# Shaping an antibody interface against the toxin RelE

The target is the addiction module toxin RelE from Candidatus Woykebacteria, possibly a single domain of it. The binder is an antibody Fv with a heavy chain (HC) and a light chain (LC), each numbered sequentially along the sequence shown. Every structure and binding effect described here is computed, not measured.

Target sequence: MKIFVDSRIESFLDKLTSVEKARLRRYRKLLEEYGLFLPEPYLKKLGKDLWELRPGNVRILFTGKKDKIIFAHAFY

Starting design: VH: EVQLVESGGGLVQPGGSLRLSCAASGYSIDDYAMHWVRQAPGKGLEWIGGIIAVIGSTIFSPKFKGRFTISADTSKNTAYLQMNSLRAEDTAVYYCARLISNGNLLYWGQGTLVTVSS VL: DIQMTQSPSSLSASVGDRVTITCRASSSDSLAPLHWYQQKPGKAPKLLIYSDDDLASGVPSRFSGSRSGTDFTLTISSLQPEDFATYYCQQFDLSKRLLTFGQGTKVEIK

Co-folded model of the target and the binder:
């Protein structure tokens, strides 16, 4: 999977703690390597074409097409 | 360079058990999911289940859950399929295959034949 | 429940014919791509088309794939003698988290 980040959430991601950033990097790597075969609690399907990556207390909503994923929203 | 080699197939009696091995080379099984697929003589492909070794996660087709288990030994770079309570309809060639992140099975082993017969 | 219906179950065609094989899945999710495999007798399946329409390495350009909703098509534009084989579609069902195959299509050369 190839992951792209929507520019509108970059400020939120930049403000994460060092620990949160490290966990997000690990979860992002797992998503890149295993795709949507990666199980809960790592990701959760929220609806058609809508998913949530769950690194610790951080939530990242993502969608995409084929092997391309876009991180579209981020929150606690 | 990537190779998958199944072994452990053979003749087994109904009700018996058998463990198949899938030895991987050219990559670490901690990096990619491993899946088991079987094919009965003259029939189509049937997915059994898979494992993500690095996190110890398994998934199964509902048909095989409870009779079959999947494990991995990363020190031997090998995945296993444990088959219990075998029946005649379990007679098939058993393949292991590596799942790529977009959900395709790019690399396959040559298969190992399991025959369940009295 | 994802159920992949692959059709036809078998066909006979002449060298040079255009061959079309269809696969219908229950999911049209954009992150649920479909893949095609070719299998010859006594051999493991070989990836032919991945992610609906991308050719695997070394696959001739006479092979193509397409998608319309839950309908997926494999086309061989001009059938060659080496193309007699059985073809399978495969998808990972994102809702059920199940890997599924079509039942296969046997292509025979007249």
């Amino acid at each position: 999977m190839k992951i792209f980040v929507d520019s509108r959430i970059e400020s939120f991601l930049d403000k994460l703690t060092s620990v949160e950033k490290a966990r997000l990097r690990r979860y992002r790597k797992l998503l890149e390597e295993y795709g949507l075969f990666l199980p809960e609690p790592y990701l959760k399907k929220l609806g058609k074409d809508l998913w949530e990556l769950r690194p610790g207390n951080v939530r990242i909503l993502f969608t995409g097409k084929k092997d391309k994923i876009i991180f579209a929203h981020a929150f606690y | 360079e990537v190779q998958l080699v199944e072994s452990g197939g053979g003749l087994v009696q109904p009700g018996g058990s058998l463990r198949l091995s899938c030895a991987a080379s050219g990559y670490s099984i901690d990096d990619y999911a491993m899946h088991w697929v079987r094919q009965a003589p003259g029939k189509g492909l049937e997915w059994i289940g898979g494992i993500i070794a690095v996190i110890g996660s398994t998934i199964f087709s509902p048909k095989f859950k409870g009779r079959f288990t999947i494990s991995a030994d990363t020190s031997k770079n090998t995945a296993y399929l444990q088959m219990n309570s075998l029946r005649a309809e379990d007679t098939a060639v058993y393949y292991c295959a590596r799942l790529i992140s977009n959900g395709n099975l790019l690399y396959w082993g040559q298969g190992t034949l399991v025959t369940v017969s009295s | 429940d994802i159920q992949m219906t692959q059709s036809p179950s078998s066909l006979s065609a002449s060298v040079g014919d255009r061959v079309t094989i269809t696969c219908r899945a229950s999911s049209s999710d954009s992150l649920a791509p479909l893949h095609w495999y070719q299998q010859k007798p006594g051999k493991a399946p070989k990836l032919l088309i991945y992610s609906d329409d991308d050719l695997a390495s070394g696959v001739p350009s006479r092979f193509s794939g397409s998608r319309s909703g839950t309908d997926f098509t494999l086309t061989i534009s001009s059938l060659q003698p080496e193309d007699f084989a059985t073809y399978y579609c495969q998808q990972f069902d994102l809702s059920k988290r199940l890997l599924t195959f079509g039942q296969g299509t046997k292509v025979e050369i007249k």

In the starting model, HC Ala33, His35, Ile52, Ile59 and Leu99 gather around target Phe37, while the CDR-H1 backbone hydrogen-bonds to target Tyr34. LC Arg97 hydrogen-bonds to the target backbone from Leu36 to Leu38. Nearby, LC Asp29 forms a salt bridge with target Lys45, and LC Asp53 and Asp54 pair with target Lys66.

## 1. HC S101Y

Placed in the starting design, HC S101Y leaves predicted binding where it was. In CDR-H3, Ser101 hydrogen-bonds to the backbone of target Met1 and Glu32. Tyrosine gives up those bonds and rests against target Met1, Tyr34 and Asp67, apparently an even trade of polar contact for packing. The starting design stays.

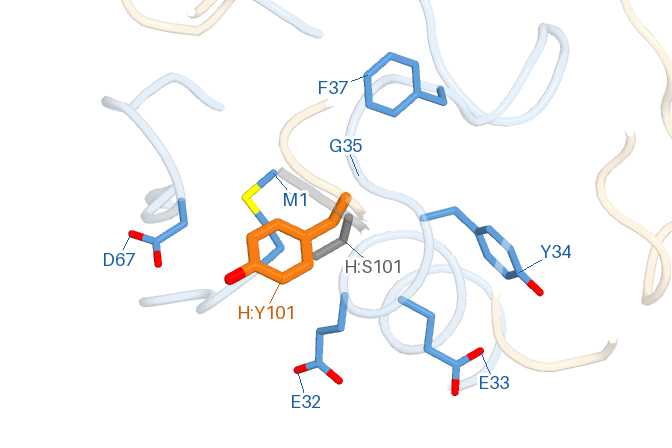
HC S101Y near target Met1, Glu32, Tyr34 and Asp67, with the old side chain gray, the new one orange and target residues blue. In every panel, a dashed line is a polar contact in that particular model; only those that persist from model to model count as bonds in the text.

## 2. HC H35L, HC I59L and LC L31E

HC H35L, HC I59L and LC L31E are predicted to render the binder less potent than the starting design. Both new leucines still touch target Phe37. In CDR-L1, however, Glu31 loses the old leucine's packing on target Leu36, Thr63 and Gly64 and puts a negative charge beside target Asp49. That is a plausible cause, though the mutations are not tested separately. None is kept.

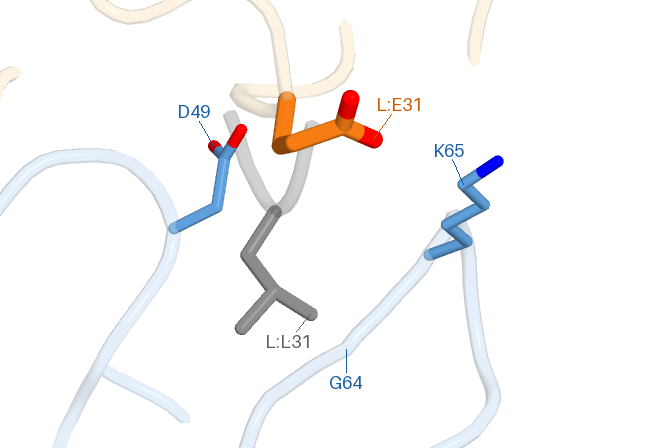
LC L31E near target Asp49, Gly64 and Lys65, with the old binder laid onto the new pose.

## 3. LC D29L

Relative to the starting design, LC D29L weakens the modelled association. Leucine still lies against target Lys48 and removes a like-charge encounter with target Asp49, but it cannot form the salt bridge to target Lys45. The bridge seems worth more than the relief from repulsion, and Asp29 stays.

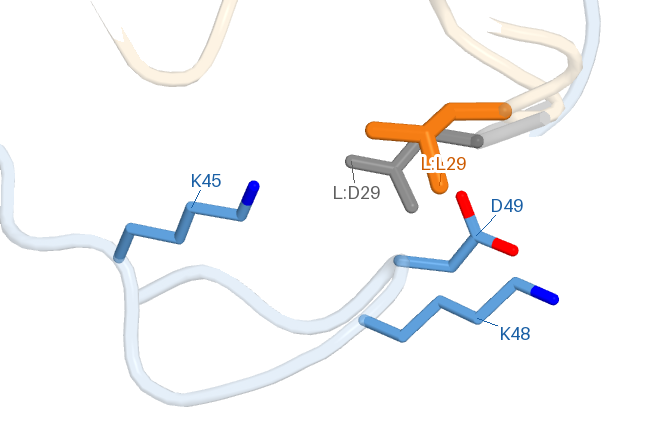
LC D29L beside target Lys45, Lys48 and Asp49.

## 4. LC R97M

For LC R97M, the computed outcome is strongly negative. In CDR-L3, arginine donates hydrogen bonds to the backbone of target Leu36, Phe37 and Leu38, which a methionine side chain cannot do. The variant cannot be placed reliably on the target, so its contacts are unknown. Arg97 probably helps fix the binding orientation, and it is retained.

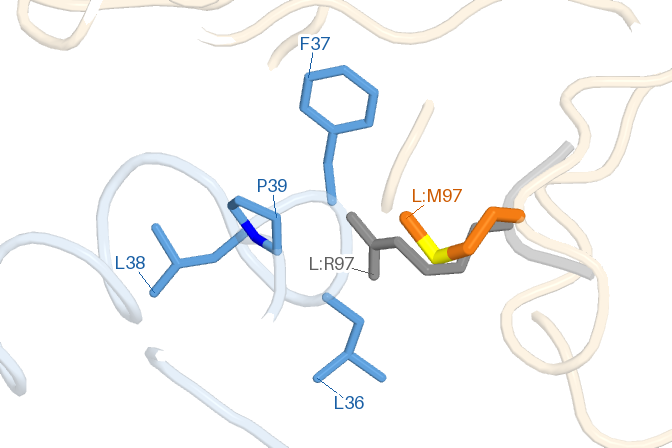
LC R97M laid onto the earlier design's pose, beside target Leu36, Phe37, Leu38 and Pro39.

## 5. HC S57W

Bearing HC S57W, the binder is predicted to bind more strongly than the starting design. In CDR-H2, Ser57 only grazes target Pro39, whereas tryptophan covers both Pro39 and Phe37. Its broad ring suits these nonpolar surfaces, and the added packing appears to outweigh LC Arg97's lost bonds to target Leu36 and Phe37. This variant becomes the best design so far.

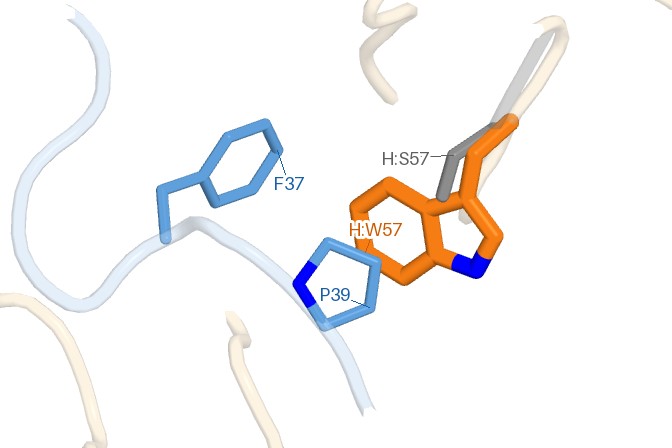
HC S57W against target Phe37 and Pro39.

## 6. HC D31H

HC D31H yields a binder expected to grip the target more firmly than the best design so far. In CDR-H1, Asp31 sits close to target Glu33, acid against acid. Histidine hydrogen-bonds to that glutamate instead. Turning repulsion into attraction likely explains the gain, and the mutation is carried forward.

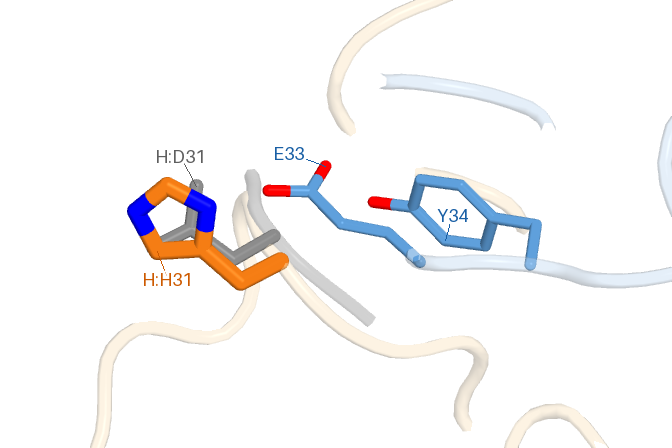
HC D31H beside target Glu33 and Tyr34.

## 7. LC S95W and LC R97Y

Placed in the best design so far, LC S95W and R97Y shift predicted binding sharply for the worse. Trp95 reaches target Lys45 and Gly47, where serine made little contact. Tyr97 keeps a hydrogen bond to the backbone of target Leu38, but its packing moves from Leu38 and Pro39 to Phe37. LC Leu31 also loses its hold on target Asp49 and Thr63. The bulky pair may unsettle the light chain's fit, and both are dropped.

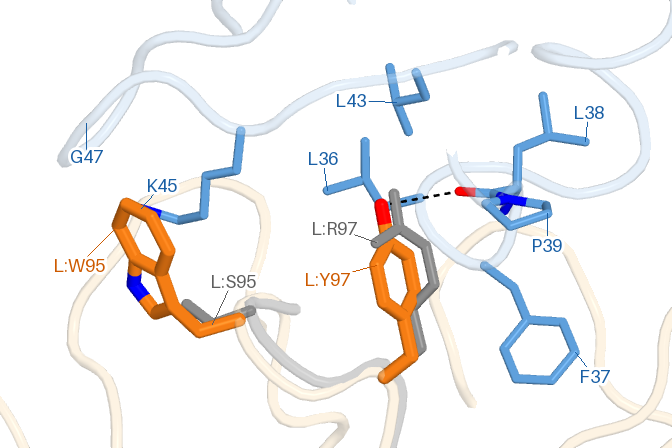
LC R97Y and S95W near target Phe37, Leu38, Pro39, Lys45 and Gly47.

## 8. HC L99W and LC L94D

HC L99W and LC L94D are predicted to make the binder more potent than the best design so far. In CDR-H3, Trp99 keeps leucine's contact with target Phe37 and adds a hydrogen bond to the backbone of target Tyr34. In CDR-L3, Asp94 preserves the packing on target Leu36, Lys45 and Trp51 while forming a salt bridge with Lys45. LC Asp29 also gains a bridge to target Lys48.

Each mutation adds a polar interaction without sacrificing packing, so either could contribute. Both are kept.

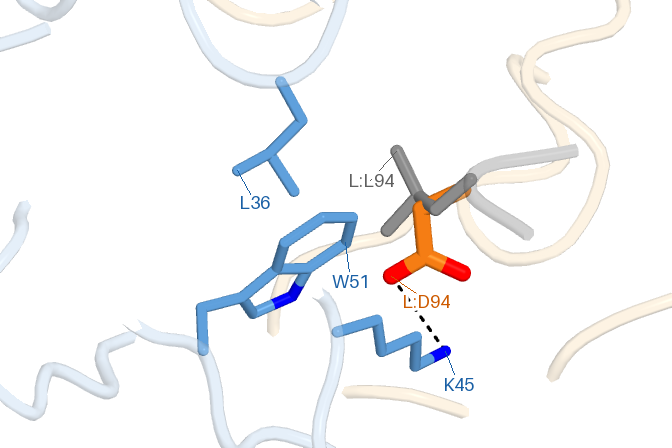
LC L94D among target Leu36, Lys45 and Trp51.

## 9. HC I59F, HC S101R and LC S28A

Relative to the best design so far, HC I59F, HC S101R and LC S28A greatly weaken the computed association. Phe59 still meets target Phe37, but Arg101 touches only target Met1, losing serine's backbone bonds, and Ala28 forfeits a hydrogen bond to target Lys48. Contacts made by HC His31, Trp57 and Trp99 also disappear. The disturbance is widespread and cannot be pinned on one mutation, and the variant is discarded.

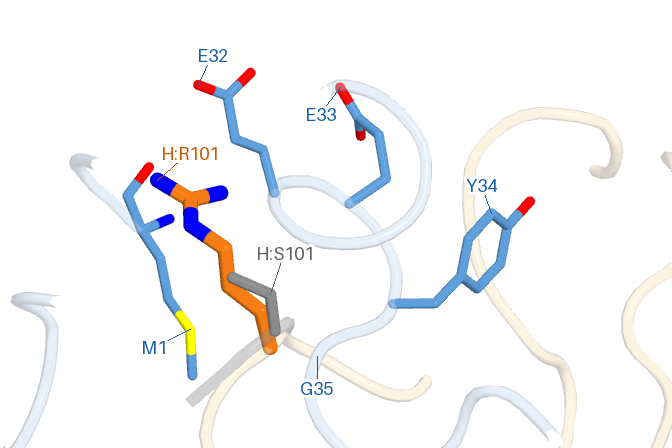
HC S101R near target Met1, Glu32, Glu33 and Tyr34.

## 10. LC A32Y

For LC A32Y against the best design so far, the computed outcome is flat. In CDR-L1, Ala32 has no lasting target contact, while tyrosine reaches target Leu36 and hydrogen-bonds to the backbone of Lys66. Meanwhile, LC Ser28 loses its bond to target Lys48 and LC Asp29 its bridge to Lys45. Gains and losses within the loop may cancel, and the mutation is not adopted here.

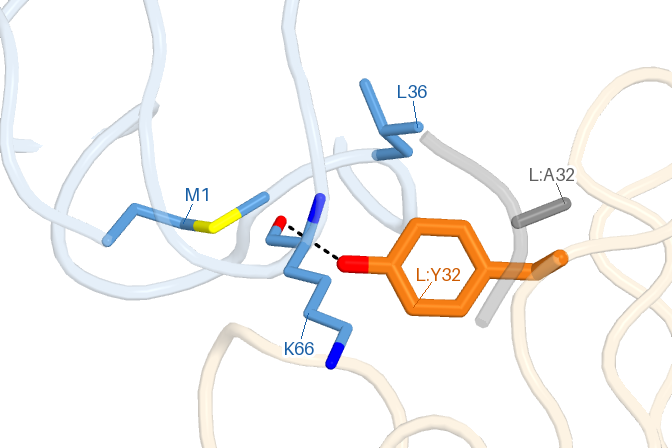
LC A32Y near target Met1, Leu36 and Lys66.

## 11. HC S28D

Bearing HC S28D, the binder has about the same predicted strength as the best design so far. Neither serine nor aspartate engages the target from this CDR-H1 position, so the new charge seems to have no partner. Ser28 stays.

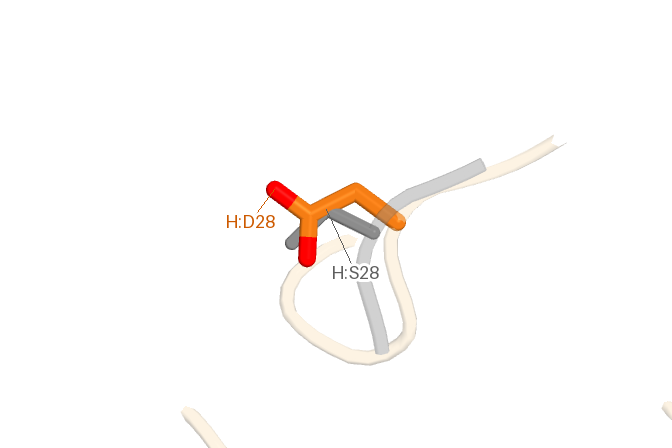
HC S28D, with no target residue close enough to be drawn.

## 12. HC G103H, LC A32Y and LC P33S

HC G103H, LC A32Y and LC P33S yield a binder modelled to grip more firmly than the best design so far. Unlike alanine, Tyr32 nestles among target Leu36, Trp51, Gly64, Lys65 and Lys66, hydrogen-bonding to the backbone of both lysines. Neither HC His103 nor LC Ser33 makes a stable target contact.

Because A32Y alone is neutral in the same design, the gain needs at least one companion mutation. Replacing the rigid neighboring proline may let tyrosine settle deeper, but that idea is untested. All three are carried forward.

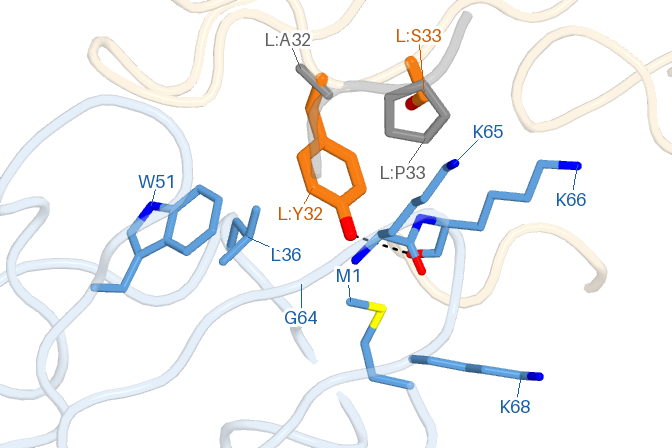
LC A32Y and P33S near target Leu36, Trp51, Gly64, Lys65 and Lys66.

## 13. HC I52L

Placed in the best design so far, HC I52L shifts predicted binding unfavorably. In CDR-H2, both isomers contact target Tyr34 and Phe37. With leucine, though, HC Ala33 and Trp57 lose touch with Phe37, and backbone bonds to Tyr34 are rearranged. Isoleucine's branching may better support the surrounding pocket, so it stays.

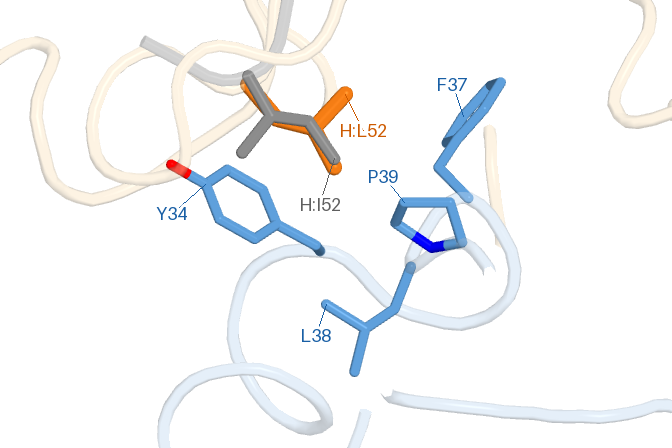
HC I52L beside target Tyr34 and Phe37.

## 14. LC R97Y

LC R97Y is predicted to leave the binder less potent than the best design so far. Tyrosine matches arginine's packing on target Phe37, Leu38 and Pro39 and keeps the Leu38 backbone bond, but loses those to Leu36 and Leu43. As with methionine, the likely shortfall is the guanidinium group, which can serve several backbone carbonyls at once. Arg97 is retained.

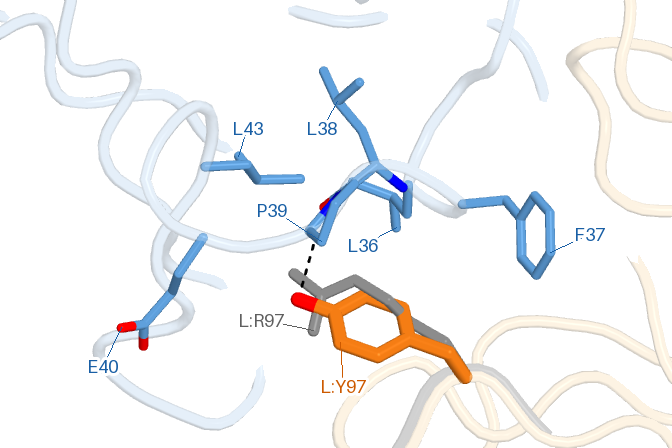
LC R97Y along target Leu36, Phe37, Leu38, Pro39 and Leu43.

## 15. HC I55V, HC N102F and LC D53Y

Relative to the best design so far, HC I55V, HC N102F and LC D53Y severely weaken the modelled association. The shorter Val55 keeps target Tyr42 but no longer reaches Pro39. Phe102 presses on target Lys66 and Asp67, where asparagine made little contact, and Tyr53 loses the CDR-L2 salt bridge to Lys66. LC Tyr32 also loses part of its footing. Trading a charge partner for aromatic bulk around Lys66 may be costly, although no mutation is isolated. None is kept.

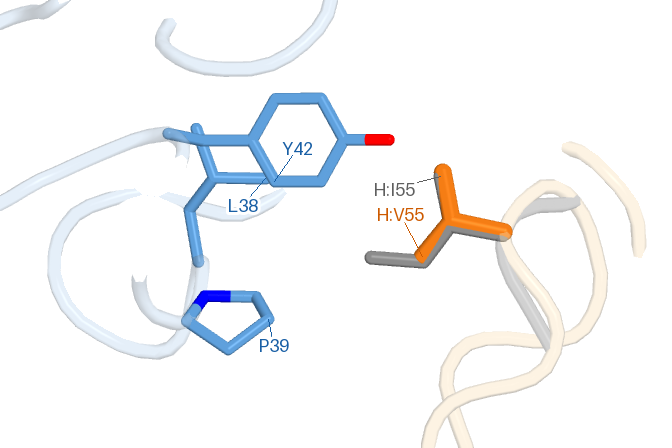
HC I55V near target Leu38, Pro39 and Tyr42.

## 16. LC S51R and LC D94N

For LC S51R with D94N, the computed outcome is negative against the best design so far. Arg51 extends serine's contact with target Lys66 to Asp67, but brings positive charge to a lysine-rich patch. Asn94 reduces the salt bridge with target Lys45 to a hydrogen bond and stops packing on Trp51. LC Tyr32 also pulls away from target Gly64 and Lys65. Either mutation could be responsible, and both are dropped.

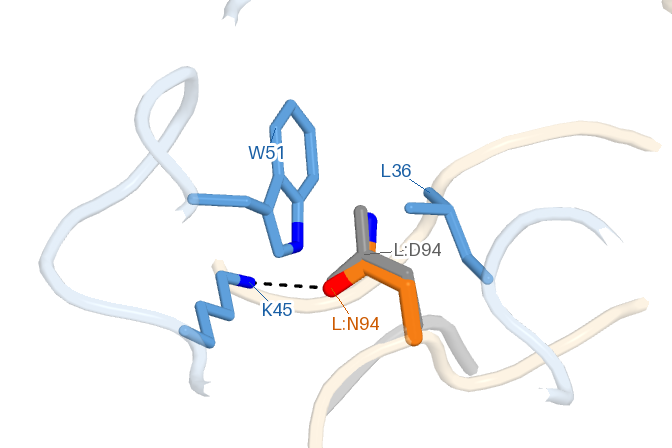
LC D94N beside target Leu36, Lys45 and Trp51.

## 17. HC Y32K

Bearing HC Y32K, the binder is expected to bind about as strongly as the best design so far. Lysine loses the ring's packing on target Glu33 and forms no salt bridge with it. The hydrogen bond to target Tyr34 comes from the binder's backbone and survives, which may explain the tolerance. Tyrosine stays.

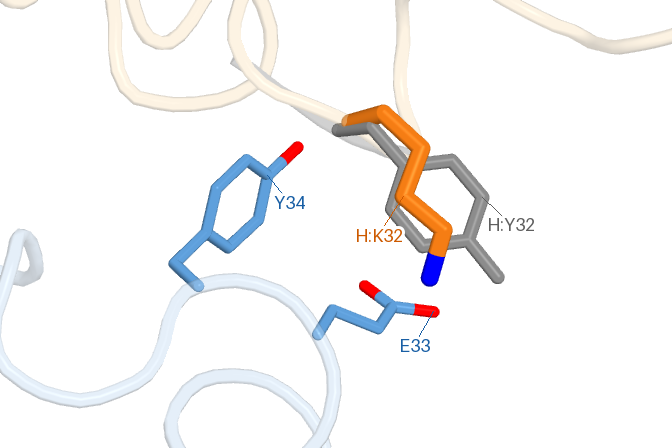
HC Y32K near target Glu33 and Tyr34.

## The final design

Variant 12 is the best overall, with a confidently modelled interface and far better predicted binding than the start. It carries HC D31H, S57W, L99W and G103H, together with LC A32Y, P33S and L94D.

Final sequence: VH: EVQLVESGGGLVQPGGSLRLSCAASGYSIDHYAMHWVRQAPGKGLEWIGGIIAVIGWTIFSPKFKGRFTISADTSKNTAYLQMNSLRAEDTAVYYCARWISNHNLLYWGQGTLVTVSS VL: DIQMTQSPSSLSASVGDRVTITCRASSSDSLYSLHWYQQKPGKAPKLLIYSDDDLASGVPSRFSGSRSGTDFTLTISSLQPEDFATYYCQQFDDSKRLLTFGQGTKVEIK

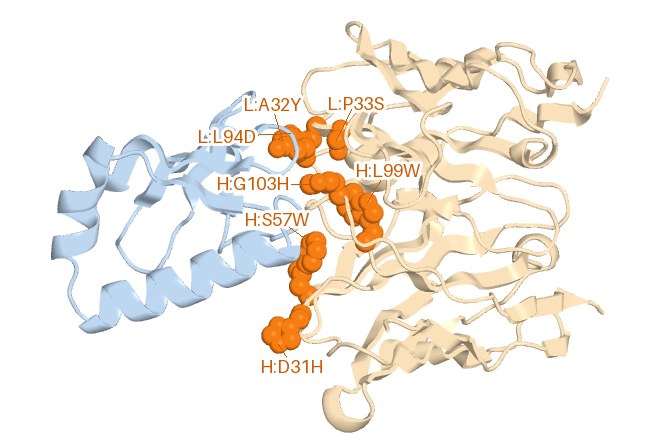
The whole final complex, with the target pale blue, the binder pale orange and side chains that differ from the start shown as orange spheres.

## What this target wants from a binder

The predictions favor close nonpolar packing around target Tyr34, Phe37 and Pro39, with isoleucine at HC 52 and a broad aromatic ring at HC 57. They favor arginine at LC 97 to bond with the target backbone, and a hydrogen-bonding partner such as histidine at HC 31, facing target Glu33. Tyrosine at LC 32 fits between target Leu36 and Lys66, but shows a predicted gain only in the company of LC Ser33 and HC His103.

Around the target's lysines, the models prefer acids: LC Asp29 and Asp94 near Lys45, and LC Asp53 and Asp54 near Lys66, although only Asp29 is tested alone. Avoid replacing LC Arg97, removing those salt bridges, or adding an acid next to target Glu33 or Asp49. Even a conservative swap deserves care beside target Phe37, where the predicted fit depends on neighboring side chains staying in place.